An exposed tryptophan is the landmark of this epitope: a broad, flat aromatic surface on a helix, with acidic side chains around it. It belongs to a Clp protease N-terminal domain-containing protein from Gammaproteobacteria, and the binder was an antibody Fv made of a heavy chain (HC) and a light chain (LC). Every structure and every binding effect described here was computed, and none was measured.

Target: MLRRLNPYCARAMEGAASLCQTRAHAEILPEHWLLKLLEQGEGDLTVLARRYEWDMDAIWQDLLNFLEKLPRSVRSRPQLSDSTQTLMQDAWLRASLAGEEQIRSIHLLMALVDRQSLVRCDGLWPLLTLGVS

Starting binder, HC then LC: VH: DVQLQESGPSLVKPSQTLSLTCSVTGDSIPRSRRSWIRKFPGNRLEYMGYVLSPDHPFYNPSLKSRISITRDTSKNQYYLDLNSVTTEDTATYYCANLHRGYWGQGTLVTVSA VL: DIVLTQSPATLSVTPGNSVSLSCRASQSVGKSLHWYQQKSHESPRLLIKYASKSLSGIPSRFSGSGSGTDFTLSINSVETEDFGMYFCQQSFDNPYTFGGGTKLEIK

The predicted pose of the binder on its target:
Amino acid sequence: MLRRLNPYCARAMEGAASLCQTRAHAEILPEHWLLKLLEQGEGDLTVLARRYEWDMDAIWQDLLNFLEKLPRSVRSRPQLSDSTQTLMQDAWLRASLAGEEQIRSIHLLMALVDRQSLVRCDGLWPLLTLGVS
Amino acid sequence: DVQLQESGPSLVKPSQTLSLTCSVTGDSIPRSRRSWIRKFPGNRLEYMGYVLSPDHPFYNPSLKSRISITRDTSKNQYYLDLNSVTTEDTATYYCANLHRGYWGQGTLVTVSA
Amino acid sequence: DIVLTQSPATLSVTPGNSVSLSCRASQSVGKSLHWYQQKSHESPRLLIKYASKSLSGIPSRFSGSGSGTDFTLSINSVETEDFGMYFCQQSFDNPYTFGGGTKLEIK
């Protein structure tokens, strides 16, 4: 499934894994991946952030606060969480049905809108309510 | 221009439910946390809670099961219901979008017999 | 709940002088600390968000600093319009909380 990611999403996933190692987190959550996707800029999320005038300072800080509160582990190699695997599977289905060969960040976002329980950080509300208005 | 305006009764009797409405105008950003804050006599501020969507409210535990915050997106309004009020609930009530720094003008609610 | 302790409770200053207002958190709030001004009969006005980030329309004489547990709001060359109450507020953890306030008054 990971090889189905486009270069942008794949680099963000590598960053999320590195972040988990640095923070001693046992699992790569969707929140780690989203933080790195937002950090990279120029992707679909950055375009949507400008289009819908998201408060990026608030989103960024809420993600950091959420990640800071996660329990620390002595594990040396983080694993993908169940939520991250499900997100990737849902996003692949969307890309595949659209006739695309790779998962783009828009597919990840659409999957989150459809299955909001995949994330626990309340500060992600702008992403979760995309398309309501 | 974004405007928030509180409305509701200014006097409520003990044991009744305090019900307030926040009307939002001038902004097409409907997906903020919609908060209620109150200011007691003596300048103490208390964050009461927020609603994001019907499934995502947060309530201050100090208010326990007395509080409900709801919204009606078709009217672009939010609501505060505070049950079983006492004189200690006398305060100025504000609706707010804290992340953007938008506040209503506030409405004083007095709880007395 | 995270307790925010503001000091001093009252600060008297002659216009033109500079002042610093303190906010101390009972535990780390990272940079999720915000400053408000409230004048009599007005709603709170957001001055600084996330410890040090300026907002459009706020005079540059207002600045914020700090992280973790110790935060400062600085007002360089206080003007007569600056007198009023100042509150800090944390958004690190629920419930969000406010400090008790500092009253800035003319000396």

Numbering ran sequentially along each chain. Binder residues carry the prefix HC or LC; residues without one belong to the target. The tryptophan was Trp125. In the starting model, HC Ser32 and HC Leu52 lay against it, while HC Tyr50 hydrogen-bonded to neighboring Asp122. HC Arg33 paired with Asp62, and HC Arg100 reached the backbone of Glu53. The light chain covered the other side, where LC Lys49 and LC Lys53 met Asp55 and Asp57, and LC Phe92 and LC Asp93 met Lys69.

The first variant changed LC lysine 49 to tyrosine. This framework residue, next to CDR-L2, had formed a salt bridge with Asp55. The replacement left the binder's predicted hold on the target much looser than in the starting design, which remained the running best. The modelling found no dependable placement for the variant, so its contacts could not be read. Tyrosine carries no positive charge to offer Asp55, which probably contributed.

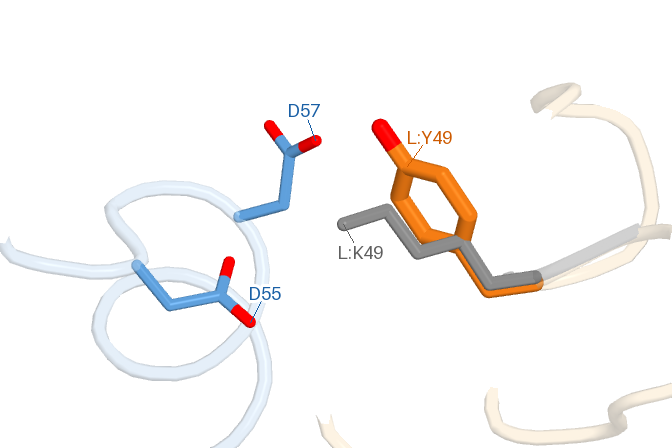
LC lysine 49 to tyrosine near Asp55 and Asp57, with the old side chain in gray, the new one in orange, target residues in blue, and the variant laid onto the earlier design's pose. Throughout, dashed lines are the polar contacts of just the one model drawn; some don't hold up in repeat predictions, and the text doesn't count them.

The next variant paired HC histidine 56 to arginine, in CDR-H2, with LC glycine 30 to serine, in CDR-L1. The histidine had only grazed Gln116, and the glycine had no lasting contact. Compared with the running best, the pair was predicted to enhance affinity for the target, and both replacements were carried forward. HC Arg56 now formed a salt bridge with Asp122 and hydrogen bonds to the backbone of Gln116, Val119 and Arg120, while LC Ser30 hydrogen-bonded to Gln61. A long cationic side chain plausibly suited this acidic, carbonyl-bearing edge, but the two effects were not separated.

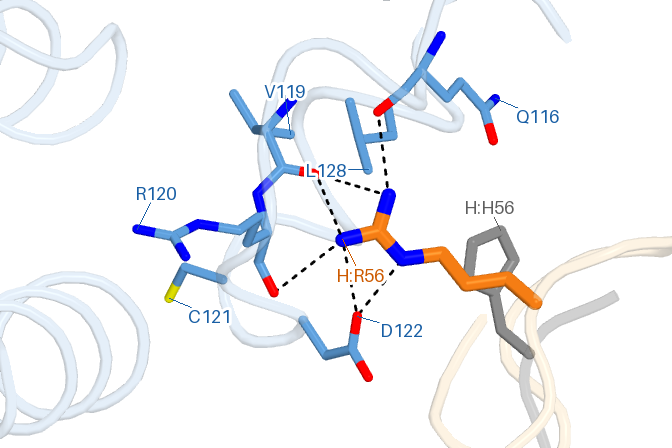
HC histidine 56 to arginine, shown with Gln116, Val119, Arg120, Cys121, Asp122 and Leu128.

A second pair followed: HC leucine 52 to arginine, in CDR-H2, and LC phenylalanine 92 to asparagine, in CDR-L3. The leucine had rested on Trp125. The phenylalanine had covered Asn65, Glu68 and Lys69, and its backbone had hydrogen-bonded to Lys69. The predicted binding outlook was strongly negative, and the running best stood. No trustworthy pose emerged. Both replacements gave up nonpolar surface, a likely cost, though the pair could not show which mattered more.

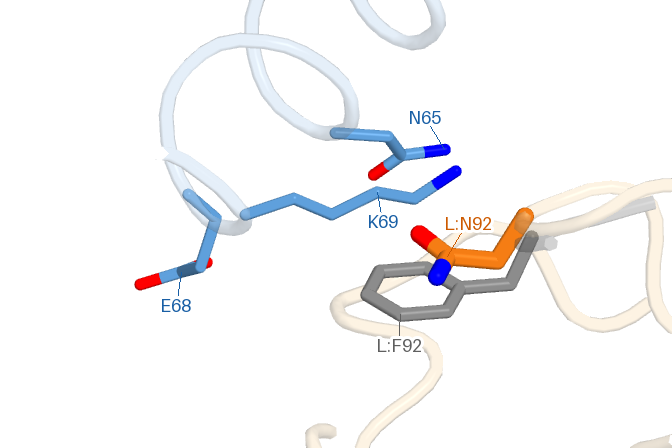
LC phenylalanine 92 to asparagine, shown with Asn65, Glu68 and Lys69.

HC leucine 52, still resting on Trp125, was then changed to isoleucine. Taken on its own, this replacement appeared to favor binding in the prediction, and it joined the running best. HC Ile52 touched Asp122 as well as Trp125. Elsewhere, HC Arg56 gained contact with Leu128, LC Tyr50 a hydrogen bond to Asp62, and LC Lys53 a salt bridge with Asp55. The branched side chain may simply have filled the space beside the tryptophan better.

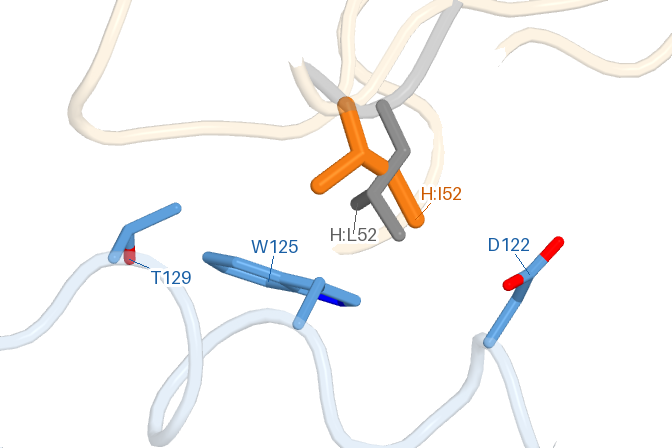
HC leucine 52 to isoleucine, shown with Asp122, Trp125 and Thr129.

The same position was tested again, with HC isoleucine 52 to glutamine replacing the side chain that lay against Asp122 and Trp125. The predicted hold on the target was far looser than that of the running best, which was kept. HC Gln52 still touched Trp125 and hydrogen-bonded to the backbone of Asp122, but HC Arg33 lost its contact with Trp125, and HC Ser53 its hydrogen bond to Gln116. A polar amide was probably a poor substitute for hydrocarbon against the indole.

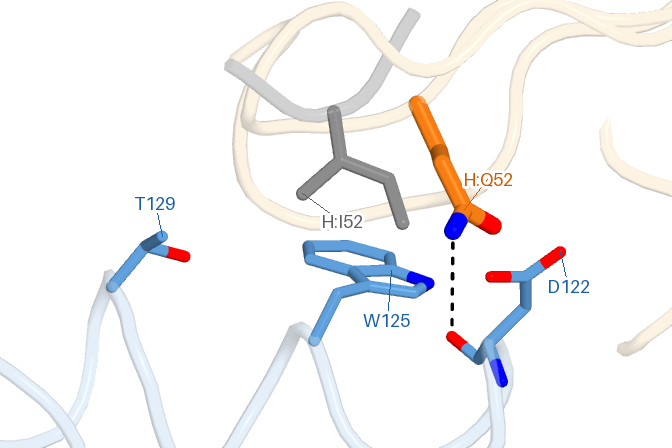
HC isoleucine 52 to glutamine, shown with Asp122, Trp125 and Thr129.

Two serines changed next: HC serine 32 to leucine, in CDR-H1, and LC serine 32 to tyrosine, in CDR-L1. The first had only brushed Trp125; the second had hydrogen-bonded to Asn65. Compared with the running best, the pair was predicted to reduce affinity for the target severely, and neither was kept. HC Leu32 had no lasting contact. LC Tyr32 lay on Asn65 and bonded to its backbone, but the whole pose shifted, and LC Ser30 lost Gln61. The larger tyrosine may have forced that movement, though the pair left this unproven.

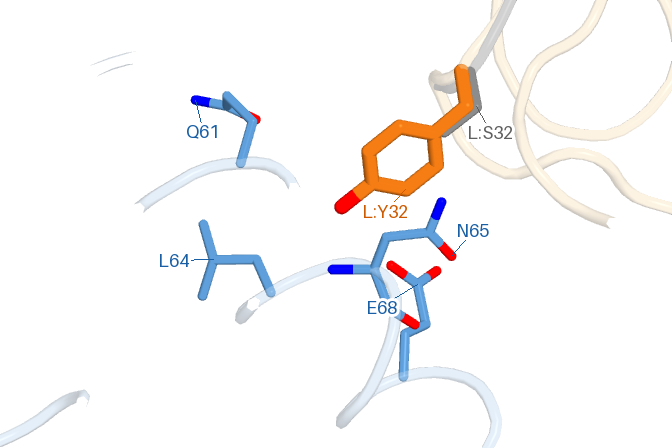
LC serine 32 to tyrosine, shown with Gln61, Leu64, Asn65 and Glu68, the old binder laid onto the new pose.

HC serine 32 to asparagine was then tried alone, again replacing a side chain at the margin of Trp125. The predicted binding outlook was neutral, and the running best stayed unchanged. HC Asn32 rested more firmly on Trp125, yet this brought no predicted gain. One small polar group had replaced another, which may be why so little changed.

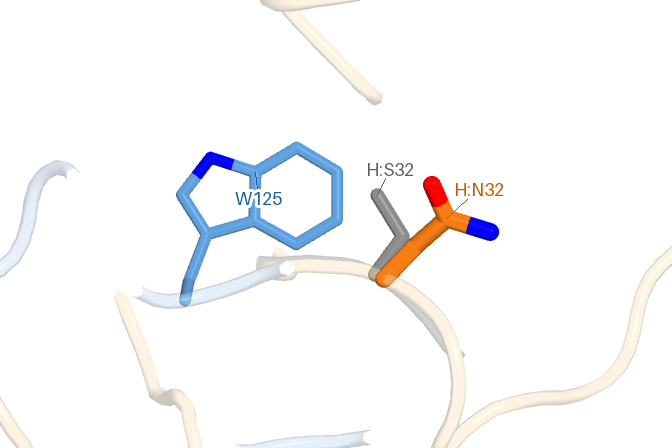
HC serine 32 to asparagine, shown with Trp125.

Attention returned to CDR-L3 with LC phenylalanine 92 to tyrosine. The phenylalanine lay over Asn65, Glu68 and Lys69, with its backbone bonded to Lys69. Taken on its own, the replacement appeared to favor binding in the prediction, and it was carried forward. LC Tyr92 kept the backbone bond and the contacts with Asn65 and Lys69, and added a hydrogen bond to Glu68, although LC Lys53 lost its salt bridge with Asp55. The likely advantage was a hydroxyl group added to an aromatic ring that already fitted.

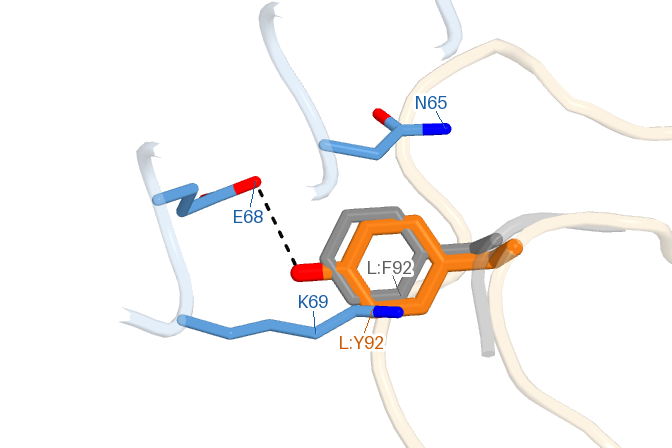
LC phenylalanine 92 to tyrosine, shown with Asn65, Glu68 and Lys69.

The next variant combined HC serine 32 to arginine with HC arginine 56 to isoleucine. The serine still skirted Trp125. HC Arg56 held Asp122 by a salt bridge, bonded to the backbone of Gln116, Val119 and Arg120, and lay against Val119 and Leu128. The pair left the predicted hold much looser than before, and the running best was retained. HC Ile56 made no lasting contact, and HC Arg32 only skimmed Glu53 and Trp125. Isoleucine could not replace the lost charge and hydrogen bonds, the probable main cost, though the pairing leaves some doubt.

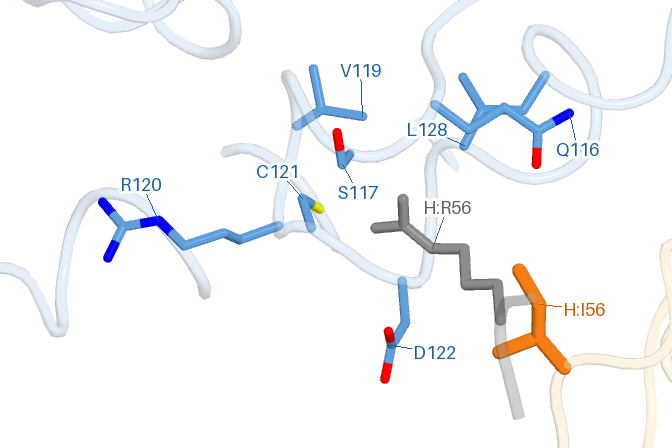
HC arginine 56 to isoleucine, shown with Gln116, Ser117, Val119, Arg120, Cys121, Asp122 and Leu128.

In CDR-L3, LC aspartate 93 to lysine replaced a residue that had formed a salt bridge with Lys69. Compared with the running best, this variant was predicted to reduce affinity for the target drastically, and it was dropped. No reliable pose was obtained. Setting lysine near lysine would exchange attraction for repulsion, a plausible cause.

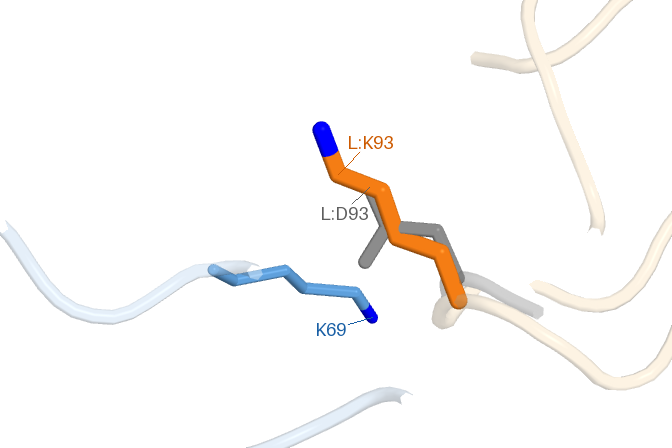
LC aspartate 93 to lysine, shown with Lys69, the variant laid onto the earlier design's pose.

LC tyrosine 50 to arginine came next, in CDR-L2. The tyrosine had covered Ala58 and Gln61 and hydrogen-bonded to Asp62. The predicted binding outlook was negative, plainly though not drastically, and the running best stood. LC Arg50 formed a salt bridge with Asp55 and touched Asp57 and Ala58, but its contacts with Gln61 and Asp62 were gone. The new charge pairing apparently did not repay the loss of the aromatic residue's contacts.

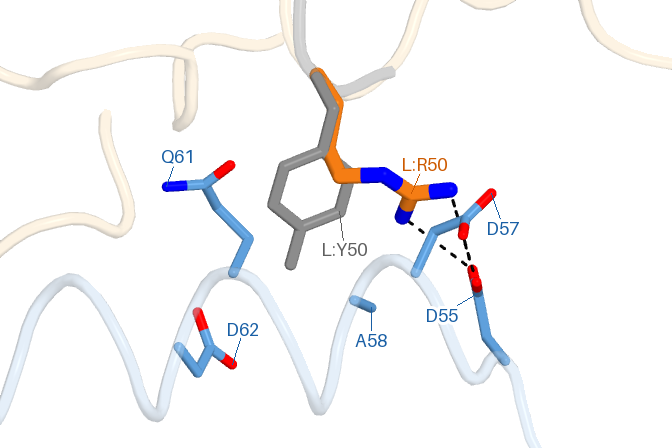
LC tyrosine 50 to arginine, shown with Asp55, Asp57, Ala58, Gln61 and Asp62.

In CDR-H1, HC proline 30 to alanine altered a residue resting on Val132. Taken on its own, the replacement appeared to be binding-neutral in the prediction, and it was not adopted. HC Ala30 still touched Val132, so one small nonpolar residue seems to have served about as well as the other.

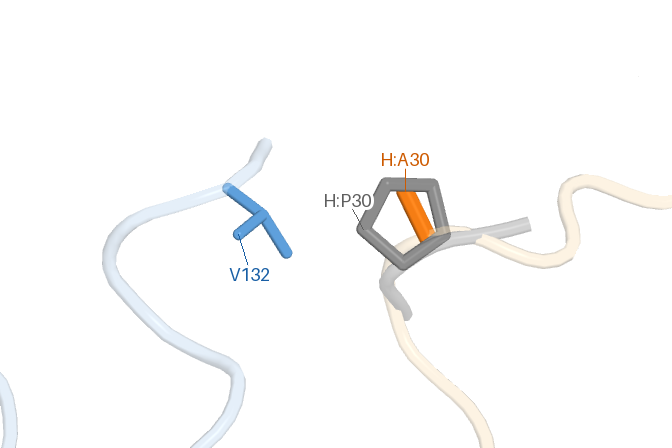
HC proline 30 to alanine, shown with Val132.

HC tyrosine 50 to leucine, in CDR-H2, removed a side chain that both hydrogen-bonded to Asp122 and lay against it. The predicted hold became far looser than that of the running best, which was kept. HC Leu50 made no lasting contact. HC Arg33 gained a salt bridge with Asp62, and HC Phe58 moved onto Asp122, but neither appeared to compensate. Leucine has no hydroxyl group with which to bond to the aspartate, a likely reason.

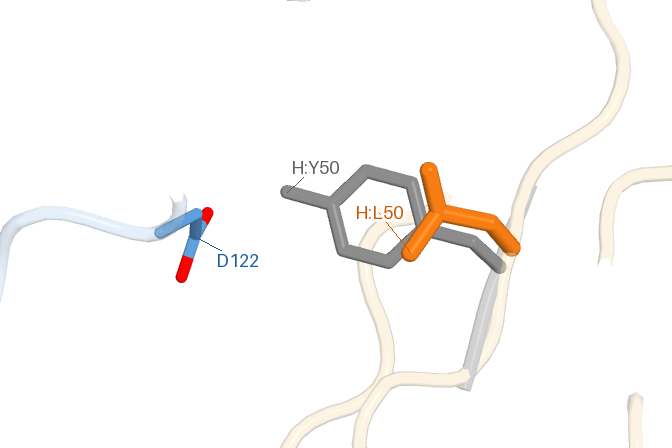
HC tyrosine 50 to leucine, shown with Asp122.

HC proline 30 to alanine then returned alongside HC isoleucine 52 to leucine. The proline rested on Val132, and the isoleucine on Asp122 and Trp125. Compared with the running best, the pair was predicted to preserve affinity for the target, so nothing was carried forward. The backbone of HC Ala30 now hydrogen-bonded to Trp125, and HC Leu52 kept both of its predecessor's contacts. HC Ser53 and HC Arg56 moved onto Trp125, at the expense of Gln116 and Leu128 respectively. These gains and losses may have roughly balanced.

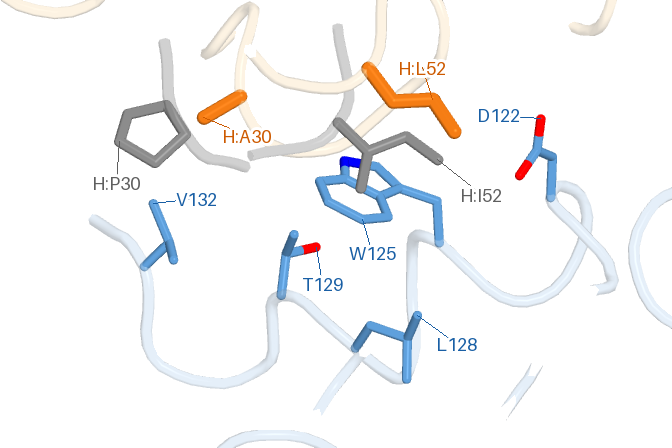
HC proline 30 to alanine with HC isoleucine 52 to leucine, shown with Asp122, Trp125, Leu128, Thr129 and Val132.

The last variant repeated those two replacements and added HC proline 57 to leucine, in CDR-H2, and HC histidine 99 to asparagine, in CDR-H3. HC Pro57 had no lasting contact, while HC His99 lay against Trp125. The predicted binding outlook was positive, and all four replacements entered the running best. HC Leu57 still touched nothing, and HC Asn99 only approached Asp55 and Ala58. HC Arg31 gained a hydrogen bond to the backbone of Val132. Since the first two replacements had been neutral as a pair, the gain seemed to depend on the added two, but the contacts do not explain how or divide the credit.

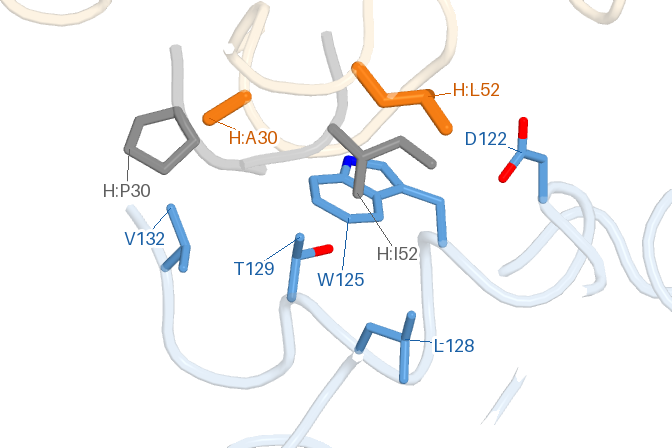
HC proline 30 to alanine and HC isoleucine 52 to leucine within the fourfold variant, shown with Asp122, Trp125, Leu128, Thr129 and Val132.

This fourfold variant, which also carried HC Arg56, LC Ser30 and LC Tyr92, was the overall best, predicted to bind far better than the starting design.

Final binder, HC then LC: VH: DVQLQESGPSLVKPSQTLSLTCSVTGDSIARSRRSWIRKFPGNRLEYMGYVLSPDRLFYNPSLKSRISITRDTSKNQYYLDLNSVTTEDTATYYCANLNRGYWGQGTLVTVSA VL: DIVLTQSPATLSVTPGNSVSLSCRASQSVSKSLHWYQQKSHESPRLLIKYASKSLSGIPSRFSGSGSGTDFTLSINSVETEDFGMYFCQQSYDNPYTFGGGTKLEIK

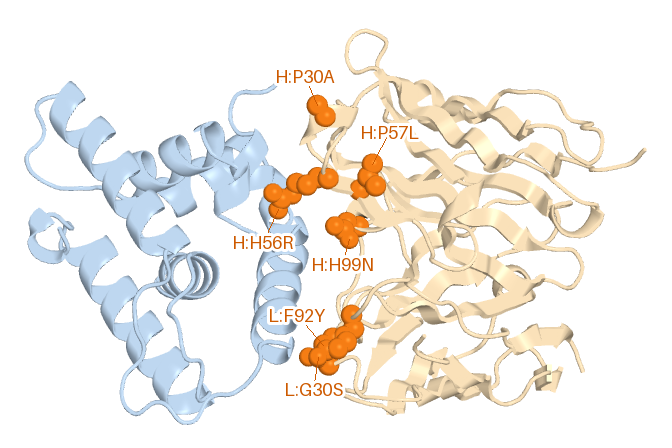
The whole final complex, with the target in pale blue, the binder in pale orange, and the side chains that differ from the start as orange spheres.

For this target, the predictions favored a nonpolar center framed by matched charges. Against Trp125, HC position 52 called for leucine or isoleucine; glutamine was strongly disfavored, and arginine failed in a pair. Beside it, Asp122 favored tyrosine at HC 50 and, with less certainty because its tests were paired, arginine at HC 56. On the light chain, the predictions favored lysine at 49 facing Asp55, aspartate at 93 facing Lys69, and tyrosine at 50 over Ala58 and Gln61. Position 92 favored an aromatic residue, with tyrosine ahead of phenylalanine because it could also reach Glu68.

Other positions were more forgiving or less clear. HC 30 accepted proline or alanine, and HC 32 accepted serine or asparagine, while leucine and arginine at HC 32 appeared only in losing pairs. Serine at LC 32 looked safer than tyrosine, again from a paired test. The benefit around HC 57 and HC 99 remained unexplained. Above all, the predictions advised against removing or reversing a charge that already had its partner, and against placing polar groups where Trp125 wanted hydrocarbon.